# A nanobody against a polyhydroxyalkanoic acid system protein

The starting design is a 124-residue nanobody that sits against a largely helical face of its target, a polyhydroxyalkanoic acid system protein from Pseudobdellovibrionaceae. All structures and binding outcomes here are predictions, with no experimental measurements behind them.

Target sequence: MPKFKFDLQAPLDSATAYNKIKTLLSGENDFKKFDPKVSCNFDDPSKKCNIQGSQFKANLAIQPQDSNSSKIAIEVEVPLALSLFKGKIQEAIEKNLKRIL

Starting nanobody: QVQLQESGGGLVQAGGSLRLSCTTSGFTSGVSQISWFRQAPGEEREFVGAILLSDDSLDYADSVKGRFTISRDNAKNTFYLQMNSLKTEDTAVYYCAKKELREIGFILDLFDYWGQGTQVTVSS

Computed backbone of the complex, before any changes:
Amino acid sequence: MPKFKFDLQAPLDSATAYNKIKTLLSGENDFKKFDPKVSCNFDDPSKKCNIQGSQFKANLAIQPQDSNSSKIAIEVEVPLALSLFKGKIQEAIEKNLKRIL
Amino acid sequence: QVQLQESGGGLVQAGGSLRLSCTTSGFTSGVSQISWFRQAPGEEREFVGAILLSDDSLDYADSVKGRFTISRDNAKNTFYLQMNSLKTEDTAVYYCAKKELREIGFILDLFDYWGQGTQVTVSS
């Protein structure tokens, strides 16, 4: 599957940013009610998340920046047939992450 | 209910041209694209091309780039696949599909609607 990548900056250390993202993705009982096929896997030591949707995947890696800041590296895998949606997928991910970071 | 109807298939000689139509009815909200797929006997469906309904962005499979063109007529809710310089390997059943991206909470998911297909046969 084709992949596209983008980054977000967060004014939080990597442990704090990772925990906020993990809480968002693991504690949201509402999204499991809407789409039970969506799954999230976490690797706490590496501060990585894998999100598996019905037709696309996302991988997040929370990396330390300088002082009290982090970079969230995001890679999304979409089928070729969905390549025109990548801008909208990126916008939605950025919107939802900026809301908590 | 979203409904899709393909038409315009038929028999054409190699090197020739054919225009397929996909008429849509039933509107949904959300970010959508109209896509063309094809399926030859014994093979999986292959992506041909797509048009994003928000800004008319286009994408094509490499095998058809430069030969096939997607367009739309909003007044008729109709999408076209213009196929030029046809080859025998273009022989397939052609499908149009509507793919709709929806936010469910903060997670994205995709919903598909498919037409019944129209046969295109390219003879040598």

Numbering runs sequentially along each chain. The binder's CDR1 (Val31, Gln33) and CDR2 (Leu52, Asp59) gather around target Leu84 and Phe85, while framework Phe37 and Phe47 cover target Ala81. CDR3 also meets target Phe85, through Lys99, Leu101 and Leu110, and extends to target Phe31, Phe34 and Lys95. Each trial is compared with the parent sequence, the best design so far.

## 1. p.Ser57Pro

This substitution is predicted to be neutral and is not kept. In CDR2, Ser57 only grazes target Leu84; proline rests against it more fully, without evident benefit.

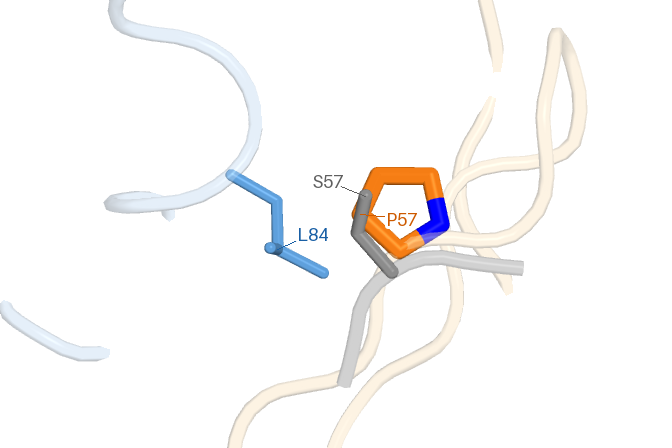
The p.Ser57Pro substitution beside target Leu84, with the old side chain gray, the new one orange and target residues blue. Dashes in these pictures mark polar contacts in a single prediction; the text goes by what most predictions agree on, which may be fewer bonds.

## 2. p.Ile104Tyr

Predicted affinity holds steady, and the parent sequence stays. In CDR3, tyrosine retains isoleucine's contact with target Phe34 and adds target Phe31, while the backbone of binder Leu110 gains a hydrogen bond to target Gln55. Extra contacts do not necessarily improve a design.

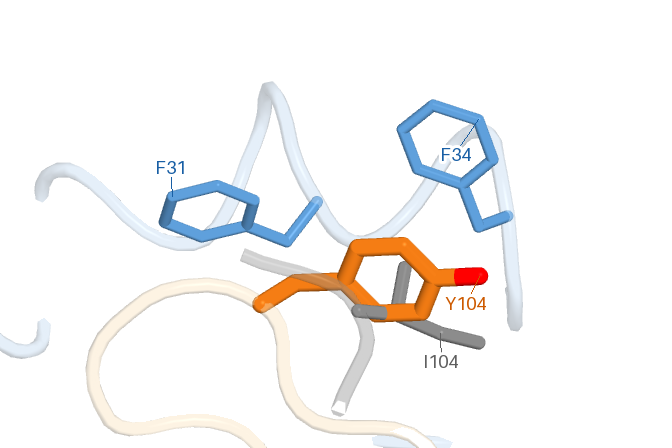
The p.Ile104Tyr substitution with target Phe31 and Phe34.

## 3. p.Asp59Ile, p.Leu101Asp and p.Glu103Ile

Predicted affinity falls sharply, and the variant cannot be placed reliably on the target. In the parent, Asp59 hydrogen-bonds to target Ser83, Leu101 lies against target Phe85, Lys88 and Ile89, and Glu103 forms a salt bridge with target Lys95. Putting a carboxylate in Leu101's largely nonpolar surroundings may be costly, but the three effects cannot be separated.

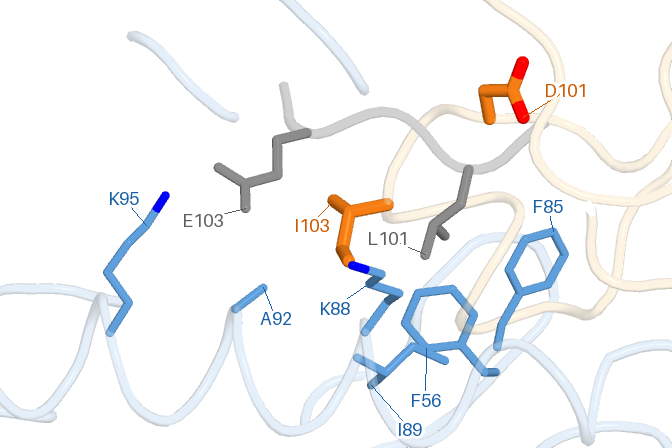
The p.Glu103Ile and p.Leu101Asp substitutions overlaid on the parent pose, near target Phe85, Lys88, Ile89 and Lys95.

## 4. p.Glu103Leu

The variant matches the parent sequence in silico and is set aside. The CDR3 salt bridge to target Lys95 gives way to a glancing contact with target Asn96. That charge pair appears dispensable, perhaps because water competes for both partners.

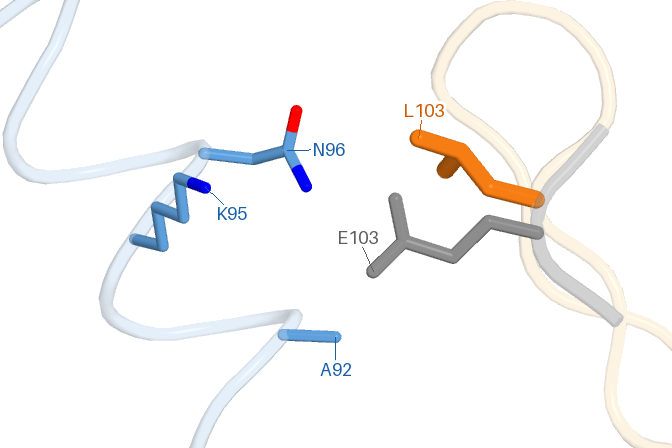
The p.Glu103Leu substitution with target Ala92, Lys95 and Asn96.

## 5. p.Gln33Ile

Predicted binding is about the same, so glutamine stays in CDR1. Gln33 hydrogen-bonds to the backbone of target Ala81 and touches target Phe85. Isoleucine loses the bond but meets target Leu82, Leu84 and Phe85, suggesting an even trade for nonpolar packing.

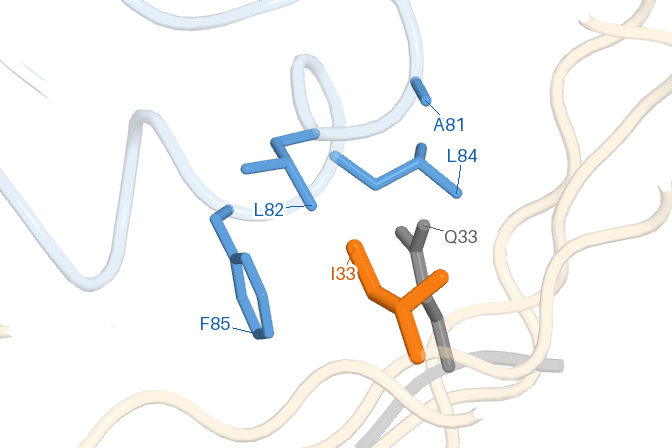
The p.Gln33Ile substitution with target Ala81, Leu82, Leu84 and Phe85.

## 6. p.Gln33Trp, p.Phe106Lys and p.Leu108Val

This combination is predicted to be strongly deleterious. Besides Gln33's hydrogen bond, the parent has Phe106 against target Leu24, Glu28, Phe31 and Asn96, and Leu108 against target Phe56, Ile89 and Ala92. Tryptophan might crowd its site while lysine and valine weaken CDR3 packing, but the variant's placement is too uncertain to tell.

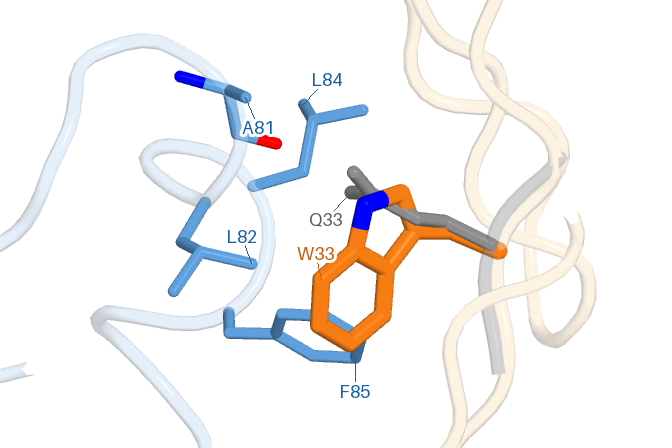
The p.Gln33Trp substitution overlaid on the parent pose, with target Ala81, Leu82, Leu84 and Phe85.

## 7. p.Ser35Ile, p.Ala50Ile and p.Leu108Met

The variant greatly underperforms in silico, with no dependable binding geometry. In the parent, Ser35 in CDR1 has no consistent target contact, Ala50 in CDR2 just reaches target Leu84, and Leu108 occupies a hydrophobic patch. Enlarging the two small residues could disturb the nanobody's own packing, although methionine may also contribute.

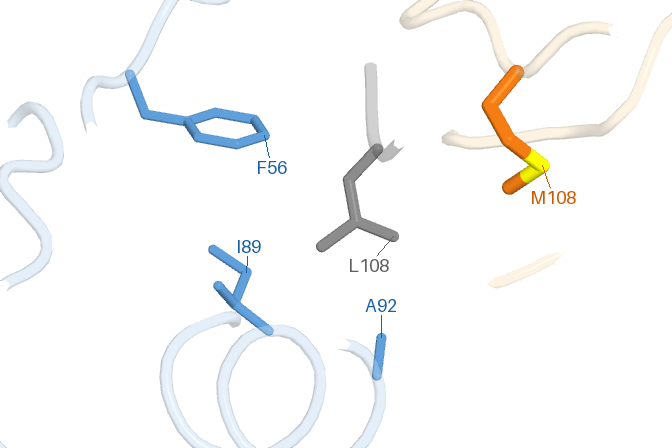
The p.Leu108Met substitution overlaid on the parent pose, with target Phe56, Ile89 and Ala92.

## 8. p.Leu52Ile, p.Ser57Gly and p.Leu110Asp

This variant is predicted to bind more weakly, and its contacts are unresolved. In the parent, Leu52 covers target Leu84 and Phe85, Ser57 is peripheral, and Leu110 meets target Gln55, Leu82 and Phe85. Aspartate's charge beside those nonpolar side chains is a plausible liability, though it is not tested alone.

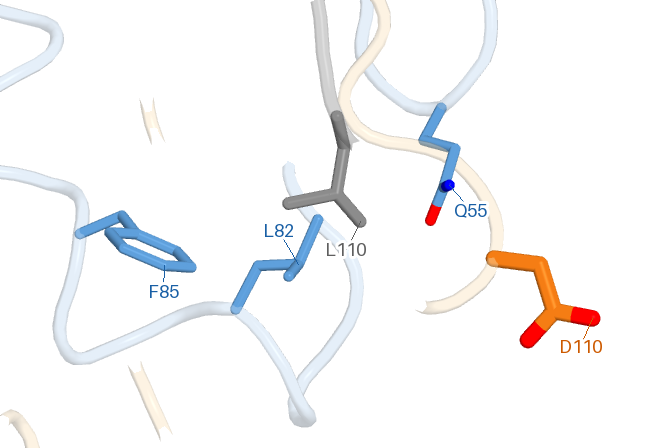
The p.Leu110Asp substitution overlaid on the parent pose, with target Gln55, Leu82 and Phe85.

## 9. p.Lys99Leu

Predicted affinity rises, and this variant becomes the parent sequence. At the start of CDR3, lysine lies against target Leu82 and Phe85; leucine keeps only Phe85. Binder Ile107 also loses target Val38, and binder Asp109 loses its hydrogen bond to target Ser54.

Lost contacts do not explain a gain. A likely reason is that leucine avoids the cost of stripping water from a charged group beside a hydrophobic surface.

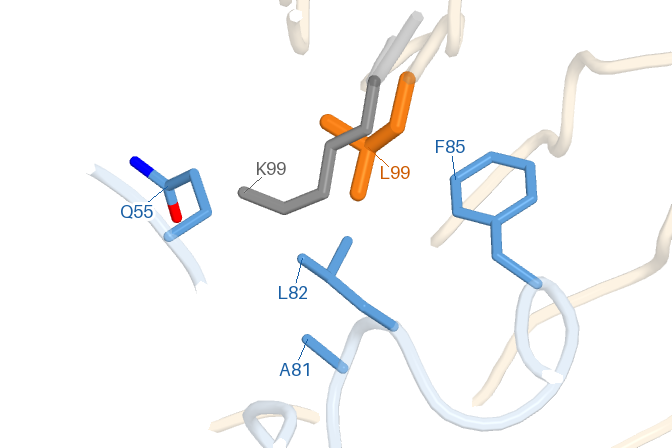
The p.Lys99Leu substitution with target Gln55, Ala81, Leu82 and Phe85.

## 10. p.Leu108Phe

The predicted effect is neutral, and leucine is retained. Either side chain at this CDR3 position rests on target Ile89 and Ala92, so the patch seems to accept an aromatic ring without rewarding it.

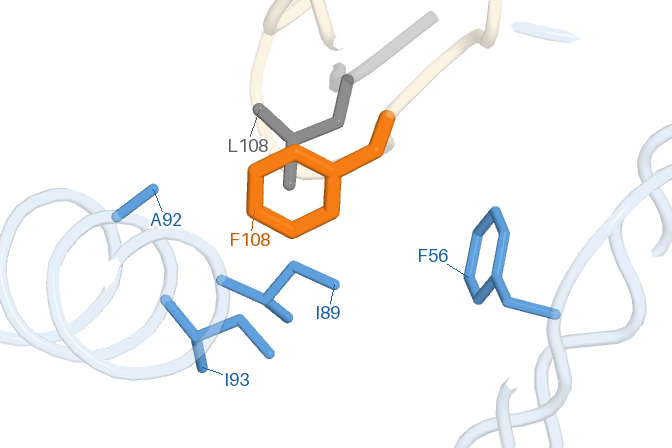
The p.Leu108Phe substitution with target Phe56, Ile89, Ala92 and Ile93.

## 11. p.Ile51Val

Predicted affinity hardly moves, leaving the parent sequence in place. Both residues merely brush target Leu84 from CDR2, so losing a methyl group probably matters little.

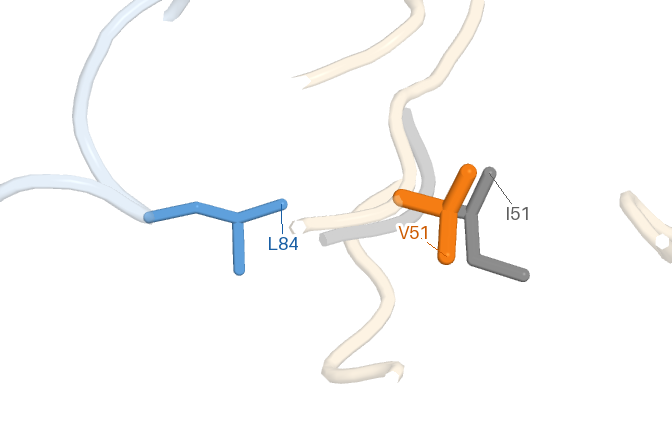
The p.Ile51Val substitution beside target Leu84.

## 12. p.Asp59Thr

This substitution is predicted to be beneficial and is carried forward. Both aspartate and threonine contact target Leu84 from CDR2, but an uncharged side chain with a methyl group plausibly suits that neighbour better.

CDR3 also adjusts, so the benefit may not be purely local. Binder Glu103 gains packing against target Lys88, while binder Leu101, Ile104 and Phe106 lose theirs against target Ile89, Phe34 and Asn96, respectively.

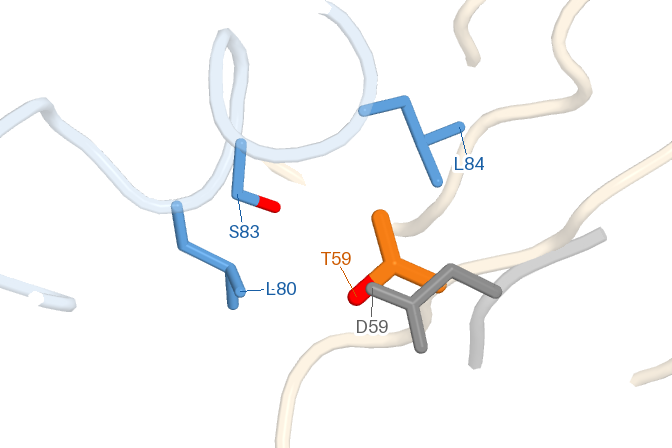
The p.Asp59Thr substitution with target Leu80, Ser83 and Leu84.

## 13. p.Val31Ile, p.Ala50Ile and p.Leu58Glu

The variant is predicted to bind far more weakly, and no trustworthy complex emerges. In the parent, Val31 meets target Phe85 and Lys88, while Ala50 and Leu58 skim target Leu84. Added bulk or charge could be responsible. Trial 7 also contains p.Ala50Ile, which makes it suspect without isolating it.

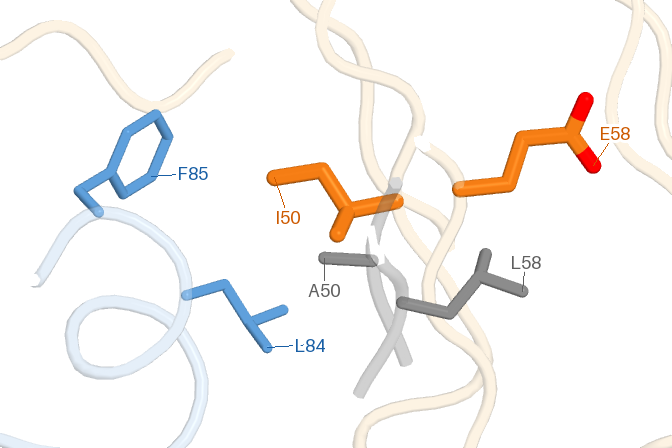
The p.Ala50Ile and p.Leu58Glu substitutions with target Leu84 and Phe85.

## 14. p.Ile51Trp, p.Ser57Ile and p.Leu99Glu

Predicted affinity falls steeply, and the nanobody shifts on the target. Trp51 loses the faint contact with target Leu84, Ile57 remains marginal, and Glu99 lies against target Leu82 as well as Phe85. A charge returning to this hydrophobic site may hurt, consistent with trial 9, though the other substitutions could share the blame.

Target Lys88 swaps its salt bridge from binder Glu103 to binder Asp55, and binder Phe47 leaves target Leu80. New contacts from binder Leu101 and Glu103 to target Ile89 and Asn96, respectively, do not compensate.

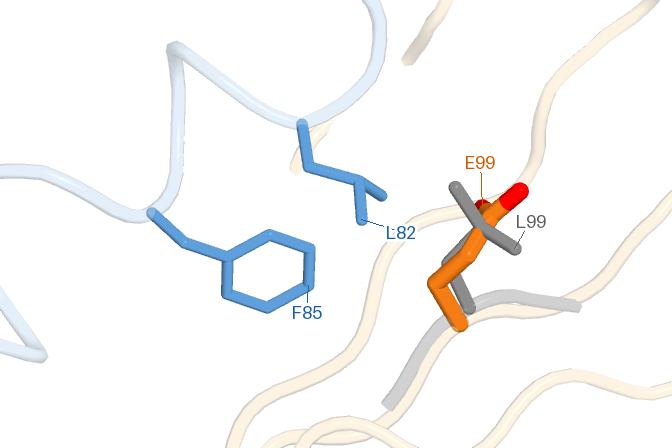
The p.Leu99Glu substitution near target Leu82 and Phe85, with the parent overlaid on the variant's pose.

## 15. p.Ser57Gly

The variant performs like the parent sequence in silico and is not adopted. Glycine, like serine, scarcely reaches target Leu84. Together with trial 1, this suggests a tolerant position.

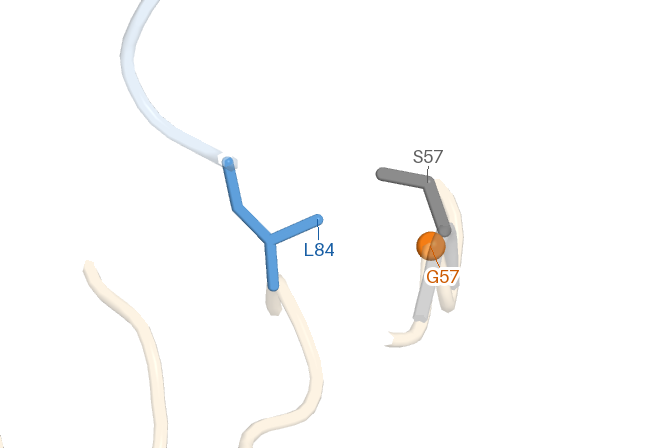
The p.Ser57Gly substitution beside target Leu84.

## 16. p.Phe106Arg, p.Ile107Met and p.Asp109Arg

This CDR3 variant outperforms the parent sequence in silico and replaces it. Like Phe106 in the current parent, Arg106 hydrogen-bonds through its backbone to target Asn96 and lies against target Arg99, though now with like charges close together. Met107 preserves isoleucine's contacts with target Asp30, Phe31 and Phe34.

Arg109 settles against target Phe34, which aspartate only grazed. Arginine's long chain and flat cationic tip suit aromatic rings and may help here, but credit belongs to the whole set.

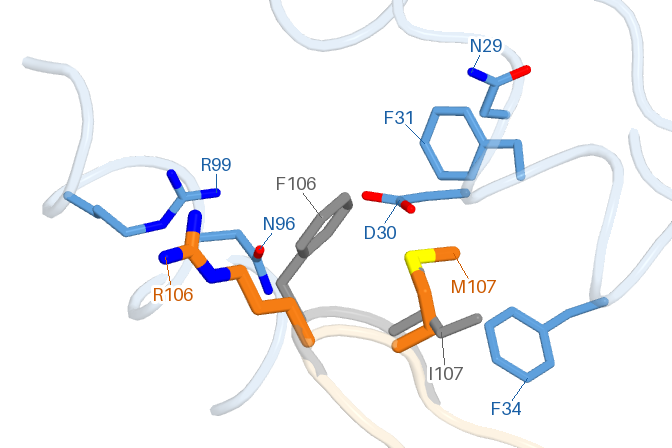
The p.Ile107Met and p.Phe106Arg substitutions with target Asp30, Phe31, Phe34, Asn96 and Arg99.

## 17. p.Gln33Ala, p.Thr59Asp and p.Arg106Gly

Together these are predicted to be highly deleterious. Ala33 still touches target Phe85 but loses the hydrogen bond to target Ala81. Gly106 keeps its backbone bond but leaves target Arg99, and binder Glu103 disengages from target Lys88. Asp59 gains a hydrogen bond to target Ser83 yet reverses the favorable substitution of trial 12. Reduced packing and the restored charge may both contribute.

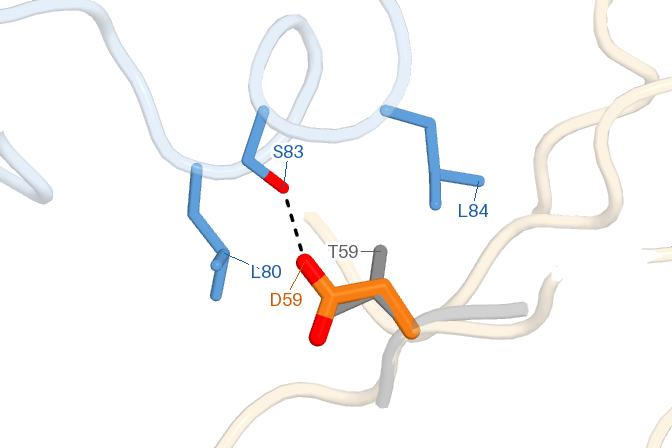
The p.Thr59Asp substitution with target Leu80, Ser83 and Leu84.

## What this target wants from a binder

The best design comes from trial 16. It carries p.Asp59Thr, p.Lys99Leu, p.Phe106Arg, p.Ile107Met and p.Asp109Arg, has a confidently modelled interface, and is predicted to bind far more tightly than the start.

Final nanobody: QVQLQESGGGLVQAGGSLRLSCTTSGFTSGVSQISWFRQAPGEEREFVGAILLSDDSLTYADSVKGRFTISRDNAKNTFYLQMNSLKTEDTAVYYCAKLELREIGRMLRLFDYWGQGTQVTVSS

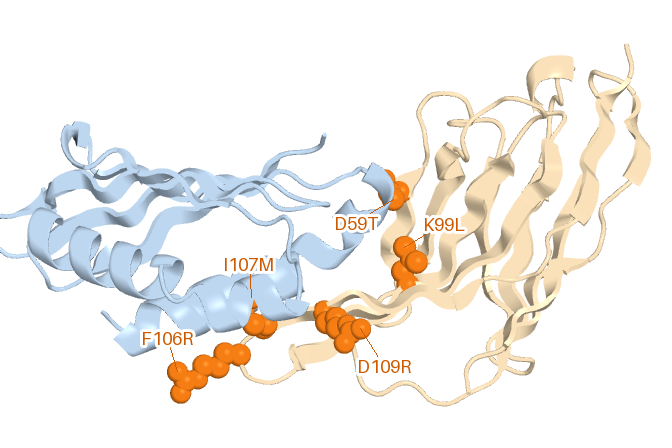
The final complex, with the target pale blue, the binder pale orange and side chains that differ from the start as orange spheres.

The predictions favor largely nonpolar cover for the target surface from Leu80 to Ala92, supplied by binder Val31, Phe37, Phe47, Leu52, Leu99, Leu101, Leu108 and Leu110. The clearest preferences are leucine over lysine at binder position 99 and threonine over aspartate at 59. Binder Arg106, Met107 and Arg109 are favored as a group, facing target Phe31, Phe34 and Arg99.

On the binder, position 33 accepts glutamine or isoleucine, 108 accepts leucine or phenylalanine, and 51, 57, 103 and 104 tolerate the single substitutions tried. The predictions disfavor combinations that put acidic residues at 99, 101 or 110, enlarge Ala50, or trim both 33 and 106, although none of those changes is tested alone.